Side-chain replacements in a nanobody designed against a KOW domain-containing protein from Myxococcia

Target sequence: MLTYTPSEKERLLSLCPFQIGERVKFKSGHDLAGKQGTITRIRPSHLIRDKLLIAVDVDDVEDDFENFGYAEHLDRIESKQPPVQTT

Starting nanobody (VHH) sequence: QVQLVETGGGLVQAGGSLRLSCVASGGTFSRYNMGWFRQAPGKERDFVAGINSIEGYAYYQDSVKGRFTISRDNAKNTVYLQMNSLKPEDTAVYYCKARSYGSTGSNDYYDVWGRGTLVTVSS

Backbone model:
Amino acid sequence: MLTYTPSEKERLLSLCPFQIGERVKFKSGHDLAGKQGTITRIRPSHLIRDKLLIAVDVDDVEDDFENFGYAEHLDRIESKQPPVQTT
Amino acid sequence: QVQLVETGGGLVQAGGSLRLSCVASGGTFSRYNMGWFRQAPGKERDFVAGINSIEGYAYYQDSVKGRFTISRDNAKNTVYLQMNSLKPEDTAVYYCKARSYGSTGSNDYYDVWGRGTLVTVSS
Repeated sequence: MLTYTPSEKERLLSLCPFQIGERVKFKSGHDLAGKQGTITRIRPSHLIRDKLLIAVDVDDVEDDFENFGYAEHLDRIESKQPPVQTT
Repeated sequence: QVQLVETGGGLVQAGGSLRLSCVASGGTFSRYNMGWFRQAPGKERDFVAGINSIEGYAYYQDSVKGRFTISRDNAKNTVYLQMNSLKPEDTAVYYCKARSYGSTGSNDYYDVWGRGTLVTVSS
């Protein structure tokens, strides 16, 4: 299993294009292609150097299974709320 | 097509330990997300522990963290639940669950449950 120093973890996490709480959709080429969900965790991969393993709470799936993908498996989707002009 | 059989349940004193096993047959075991669930009398079935097919990542409900350990042995098509420091509230029927997904480009997924194994923790 790969290990990372604390500074390597911090650097890798800082390069992630996604944040916890973000809405995403699985792309074609993943077992969950087409499913949507909310990112719950982001952590370094212990199998593939310099990749992040991203946990997604998939909509409409029963039980508390965590489902994972790498960043290239995911597209950001916009929130349901349109931009609101504020002062 | 995948079938799951749990073993290892029984009667144990509080503070004791048990190891549950779930043997899978059919399909490609290394691709399954595996989990343990439990149902206490009069309650709904609850998640206990899961182990992901990606990297074998293990995760737990808070009430069992530090006491229970999930593991998998892909060579034996088996997932384990080591239960330590057992409490009377851990008394339940424990179920193994396997989740697999269809071929690439399919939105299908398949859940299969085992028959369950009873764990009774006496005070």

The site on the target includes a loop spanning H30 to A33 with nearby K35, a stretch from R41 to L53, and a segment from V61 to H73 in which acidic residues lie beside the aromatic F65, F68 and Y70. Numbering is sequential along each chain and follows no antibody scheme, and replacements are always in the binder. All structures and binding effects described here are computed predictions, not laboratory measurements. Each design is made from, and compared with, the current lead, initially the starting nanobody.

Design 1. The replacements are M to W at position 34 (CDR1) and E to W at position 55 (CDR2). M34 grazes target F65, while E55 hydrogen bonds to target S45, Y70 and the H46 backbone and lies against L47 and L53. The calculation disfavors the pair and yields no reliable complex. Trading a carboxylate for a bulky indole probably disrupts those bonds, though W34 may also contribute.

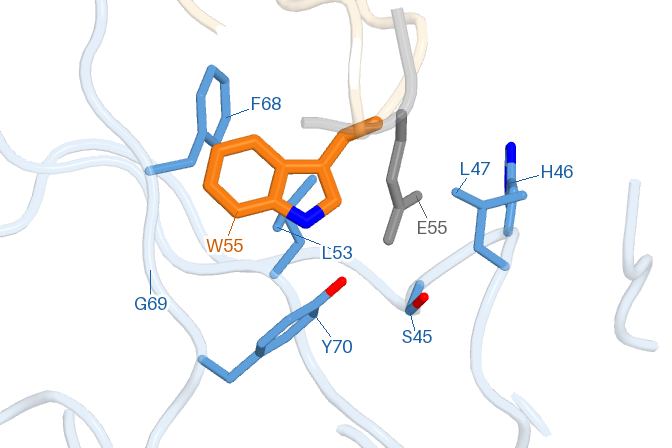
E to W at position 55, overlaid on the earlier pose near target S45, H46 and Y70, with the old side chain gray, the new one orange and target residues blue. Dashes in these pictures mark polar contacts in a single prediction; the text counts only contacts that most of the models share.

Design 2. Y to I at position 109 alters a CDR3 residue that rests on target V61. The change is predicted to boost binding, and this becomes the current lead. I109 lies against target K35 instead, where a compact aliphatic group may suit the hydrocarbon part of the lysine.

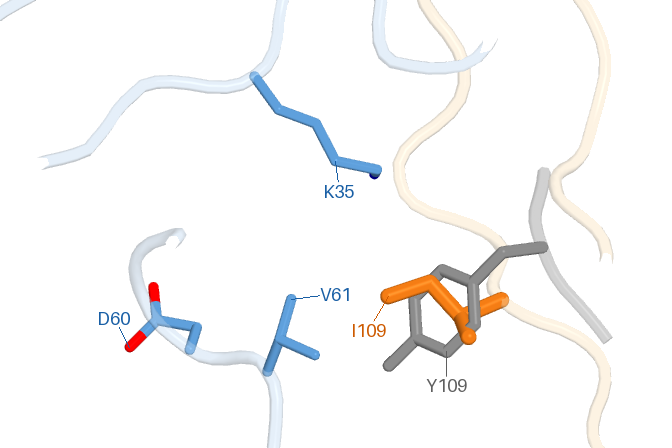
Y to I at position 109, with target K35 and V61.

Design 3. N to W at position 33 affects a CDR1 side chain in contact with target F65. It ranks worse, with no dependable binding geometry. The space beside F65 may be too tight for an indole.

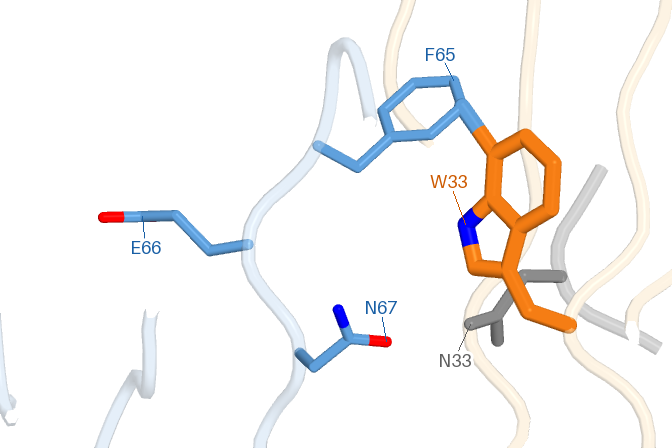
N to W at position 33, with target F65, E66 and N67.

Design 4. This combines Y to F at position 59 (CDR2) with Y to P at position 101 and N to S at position 107 (both CDR3). Y59 contacts target F65 and E66 and hydrogen bonds to the E66 backbone, Y101 covers target D31 and L32, and N107 makes a backbone hydrogen bond with target K35. The result is a predicted loss, and the complex cannot be placed with confidence. Removing the hydroxyl at 59 and the ring at 101 are both plausible causes.

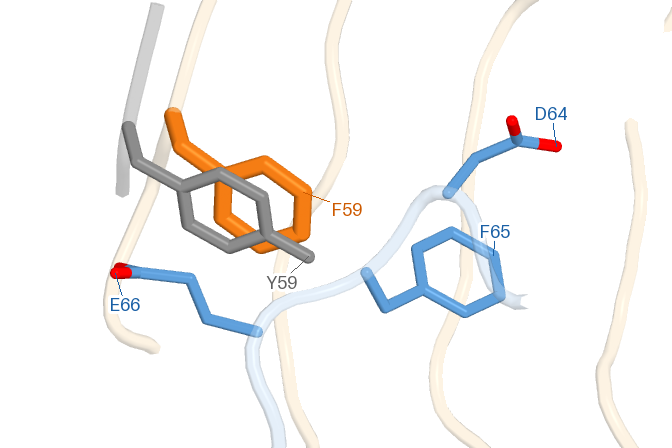
Y to F at position 59, with target D64, F65 and E66.

Design 5. N to S at position 52 (CDR2) accompanies Y to F at position 101. N52 touches target F68 and hydrogen bonds to the E66 backbone, and Y101 sits on target D31 and L32. The pair is expected to enhance affinity and is carried forward. Both new residues keep the packing, but the bond from position 52 disappears, as does one between binder Y57 and target R41. The contacts do not explain the gain or apportion it.

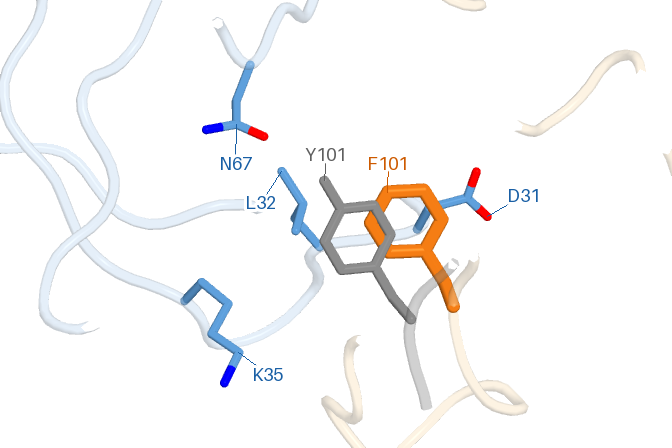
Y to F at position 101, with target D31, L32, K35 and N67.

Design 6. E to D at position 55 shortens the side chain bonded to target S45, Y70 and the H46 backbone. The calculation favors it, making it the current lead. D55 retains those hydrogen bonds and gives up contact with target L47. A shorter carboxylate may hold the same partners with less conformational freedom to lose.

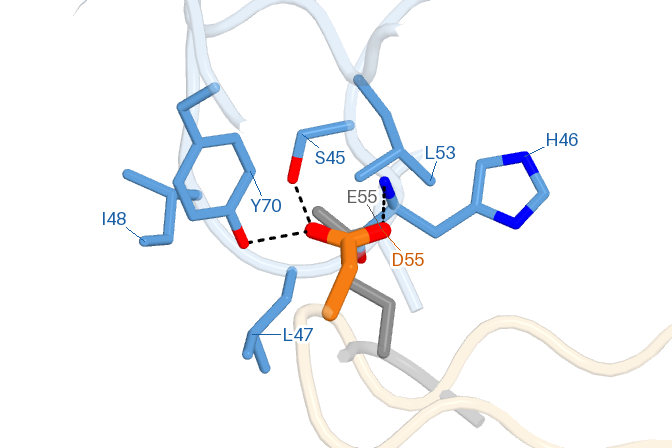
E to D at position 55, with target S45, H46, L47 and Y70.

Design 7. T to Q at position 104 concerns a CDR3 residue that skims target G29. Predicted binding is essentially unchanged, so the lead stands. Q104 only brushes target S28 and G29, suggesting a peripheral position.

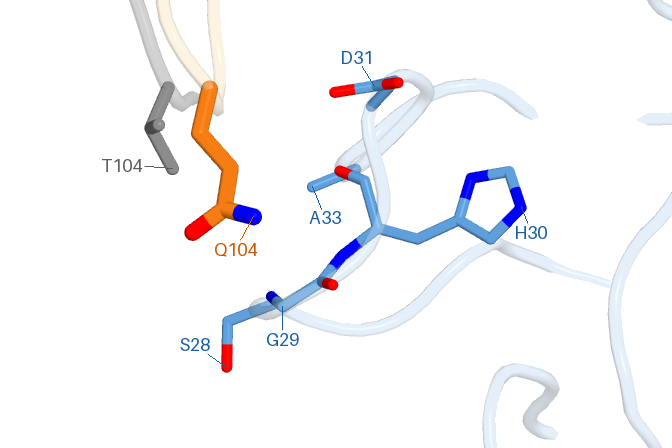
T to Q at position 104, with target S28 and G29.

Design 8. G to S at position 35 adds a side chain where CDR1 just meets target F65. This is predicted to diminish binding greatly, and no trustworthy pose emerges. Glycine probably leaves room for the F65 ring, although an effect on the nanobody's own fold is also possible.

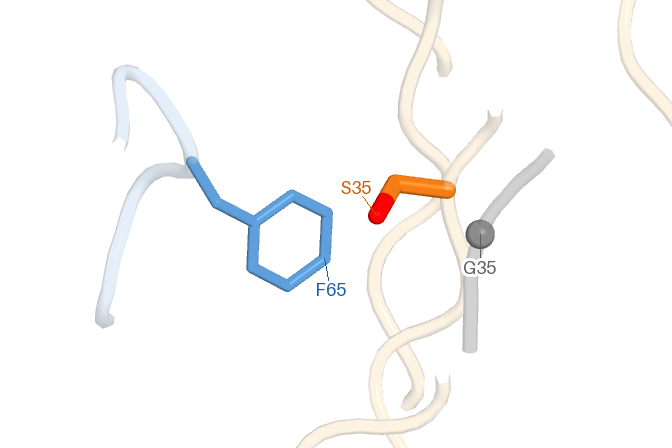
G to S at position 35, with target F65.

Design 9. I to N at position 54 changes the CDR2 residue lying across target F68, G69 and Y70. The design ranks far worse and lacks a well-defined complex. A polar amide is likely a poor substitute for hydrocarbon against this aromatic surface, despite its similar size.

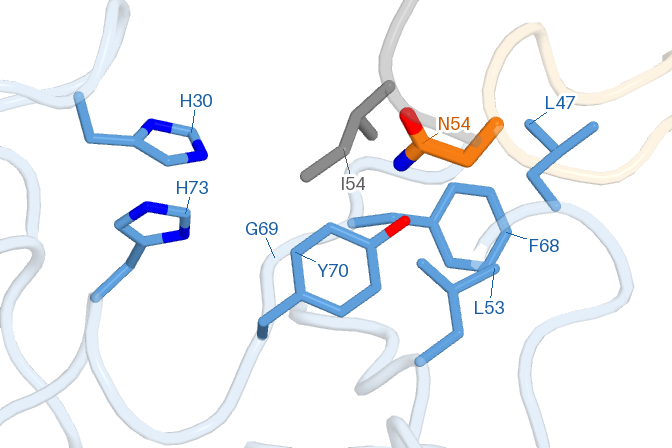
I to N at position 54, with target F68, G69 and Y70.

Design 10. Y to A at position 59 truncates a residue that now contacts target E66 and F68 and bonds to the E66 backbone. A large predicted loss follows, with the binding mode left uncertain. Alanine supplies neither ring nor hydroxyl, which suggests that tyrosine anchors this part of the interface.

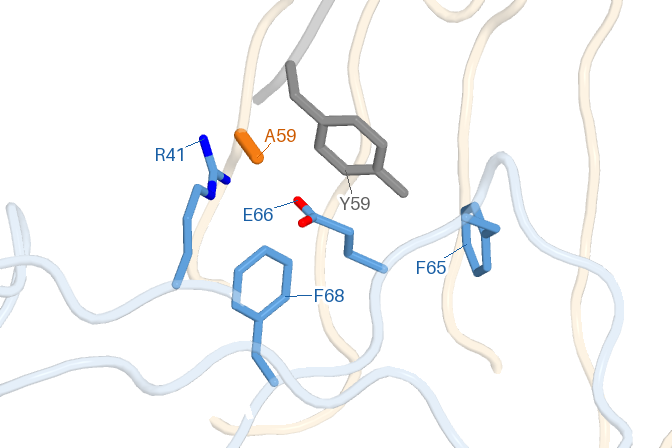
Y to A at position 59, with target F65, E66 and F68.

Design 11. The replacements are S to E at position 52, Y to R at position 59 and A to L at position 98 (CDR3). S52 touches target F68, Y59 engages target E66 and F68, and A98 grazes target F65. Together they are expected to reduce affinity. R59 forms a salt bridge with E66 in place of the tyrosine contacts, E52 brings a like charge near E66, and L98 remains marginal. Binder D55 trades target S45 for a salt bridge with R43. Repulsion and lost aromatic packing may outweigh the new ion pairs.

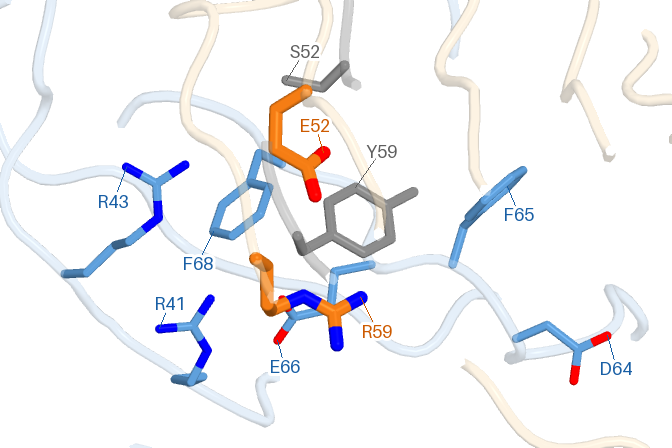
Y to R at position 59 and S to E at position 52, with target R43, E66 and F68.

Design 12. G to S at position 56 (CDR2) is joined by K to R at position 97 and D to R at position 108 (both CDR3). K97 forms a salt bridge with target D64 and touches F65, whereas G56 and D108 have no persistent partner. The combination is strongly favored by the calculation and becomes the current lead. R97 keeps the lysine's partners, and S56 and R108 make no stable contact. Binder S100 and the F101 backbone gain hydrogen bonds to target D31, and F101 reaches target V61. Binder R31 loses its salt bridge to target D31, and the F37 contact with target F65 and N107 bond to target K35 also lapse. CDR3 appears to reseat, perhaps helped by added positive charge near an acidic surface, but no single replacement can be credited.

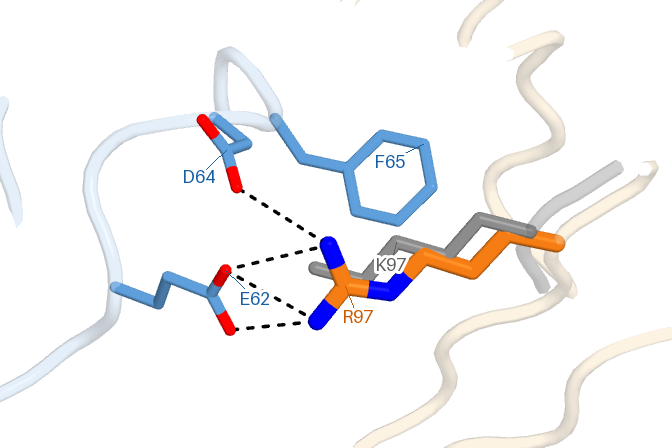
K to R at position 97, with target E62, D64 and F65.

Design 13. T to S at position 104 trims a residue that now has no consistent target contact. It ranks about level with the lead and is not retained. S104 merely skims target A33, so the methyl group seems dispensable.

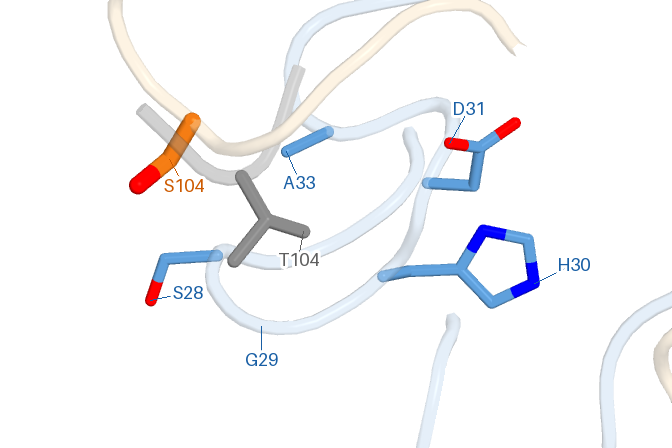
T to S at position 104, with target G29, D31 and A33.

Design 14. S to A at position 53 (CDR2) and S to T at position 106 (CDR3) involve residues without lasting target contacts. The calculation is indifferent, and the lead stays. Neither new side chain engages the target. Binder D55 loses its bond to the target H46 backbone, apparently at little cost.

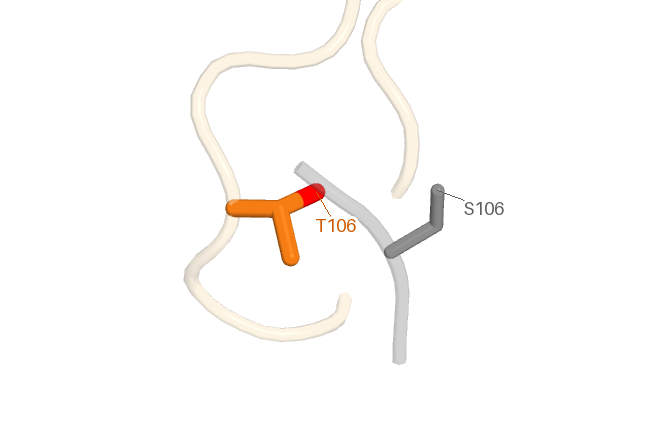
S to T at position 106, with the old binder overlaid on the new pose and no target residue near enough to draw.

Design 15. This joins R to G at position 31 (CDR1), F to L at position 101 and T to N at position 104. R31 now only brushes target D31, F101 bonds to D31 through its backbone and contacts target D31, L32, K35 and V61, and T104 has no regular partner. The set is predicted to diminish binding. L101 keeps only L32 and V61, and G31 and N104 make glancing contacts. The bonds from binder positions 100 to 102 to target D31 vanish, though binder R99 gains one to target N67. Leucine may be too small to seat the loop, but its effect is not isolated.

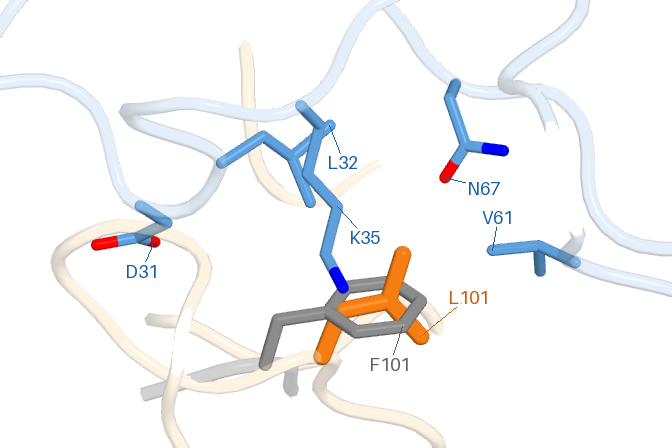
F to L at position 101, with target D31, L32, K35 and V61.

Design 16. R to K at position 31 exchanges the basic residue that grazes target D31. Expected affinity hardly moves, and the lead is kept. K31 has no sustained contact, consistent with CDR3 having taken over that aspartate.

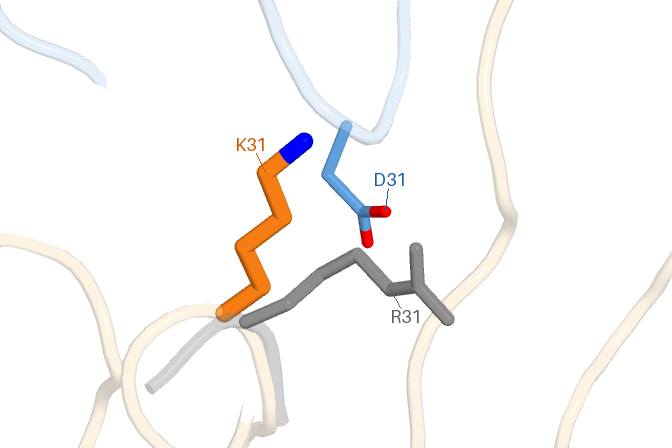
R to K at position 31, with target D31.

Design 17. D to E at position 55 and R to K at position 97 restore starting residues. D55 bonds to target S45, Y70 and the H46 backbone, and R97 pairs with target D64 and touches F65. The design ranks far worse. E55 keeps its hydrogen bonds, but K97 lacks the salt bridge. Binder S100 and F101 lose their bonds to target D31, which pairs with binder R31 again. This reversal suggests that arginine supports the CDR3 arrangement, although design 6 implies that E55 shares the cost.

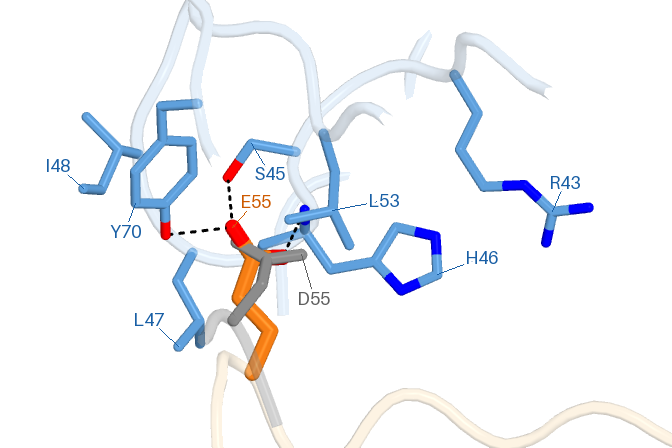
D to E at position 55, with target S45, H46, L47 and Y70.

Design 18. G to W at position 35 comes with F to Y at position 101. G35 borders target F65, and F101 contacts target D31, L32, K35 and V61. The calculation strongly disfavors the pair and finds no convincing pose. Since even serine at 35 brings a large predicted loss and earlier leads accommodate Y101, tryptophan is the likelier cause.

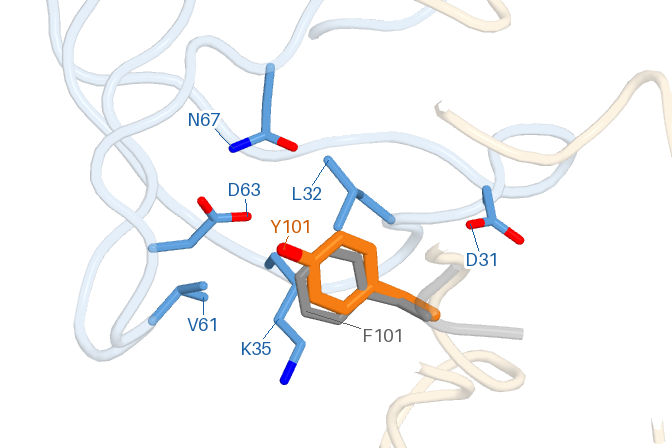
F to Y at position 101, with target D31, L32, K35 and V61.

Design 19. T to D at position 104 adds a negative charge at a residue with no steady partner. There is neither a clear predicted gain nor a loss, so it is not adopted. D104 just reaches target A33, and binder D55 picks up target L47. Position 104 again appears permissive.

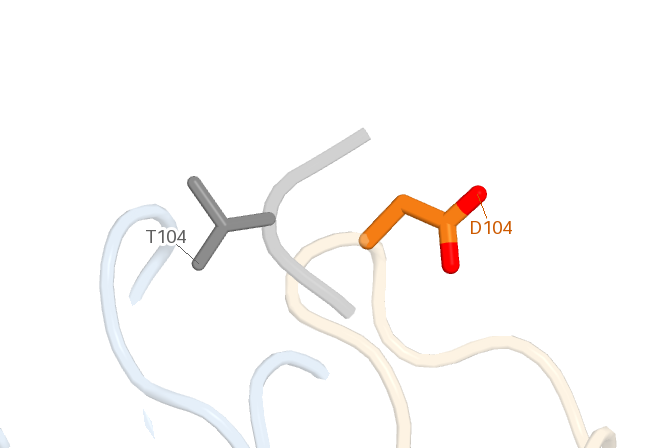
T to D at position 104, with the old binder overlaid on the new pose and no target residue near enough to draw.

The best overall is design 12, which ranks far better than the start and has a confidently predicted interface. It carries S52, D55, S56, R97, F101, R108 and I109.

Final sequence: QVQLVETGGGLVQAGGSLRLSCVASGGTFSRYNMGWFRQAPGKERDFVAGISSIDSYAYYQDSVKGRFTISRDNAKNTVYLQMNSLKPEDTAVYYCRARSFGSTGSNRIYDVWGRGTLVTVSS

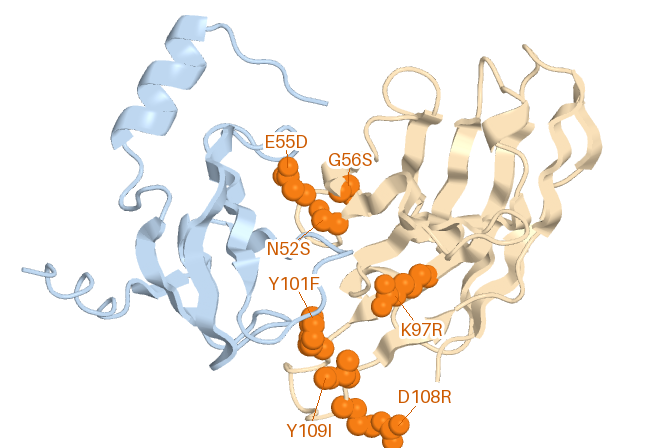
The final complex, with the target pale blue, the binder pale orange and side chains that differ from the start as orange spheres.

Against this target, the predictions favor a CDR2 with hydrophobic I54 on target F68 and Y70, a short carboxylate at 55 for target S45 and Y70, and tyrosine at 59 for the target E66 backbone. In CDR3 they favor arginine at 97 beside target D64 and F65, and phenylalanine at 101 over target L32 and V61, with the surrounding loop bonded to target D31, though both preferences rest on combined replacements. Small serine at 52 fits beside target F68, and isoleucine is preferred to tyrosine at 109. Position 104 tolerates varied polar residues. The calculations argue against bulk at 33, departing from glycine at 35, a polar residue at 54, truncating Y59 and, less certainly, an acidic residue at 52 near target E66.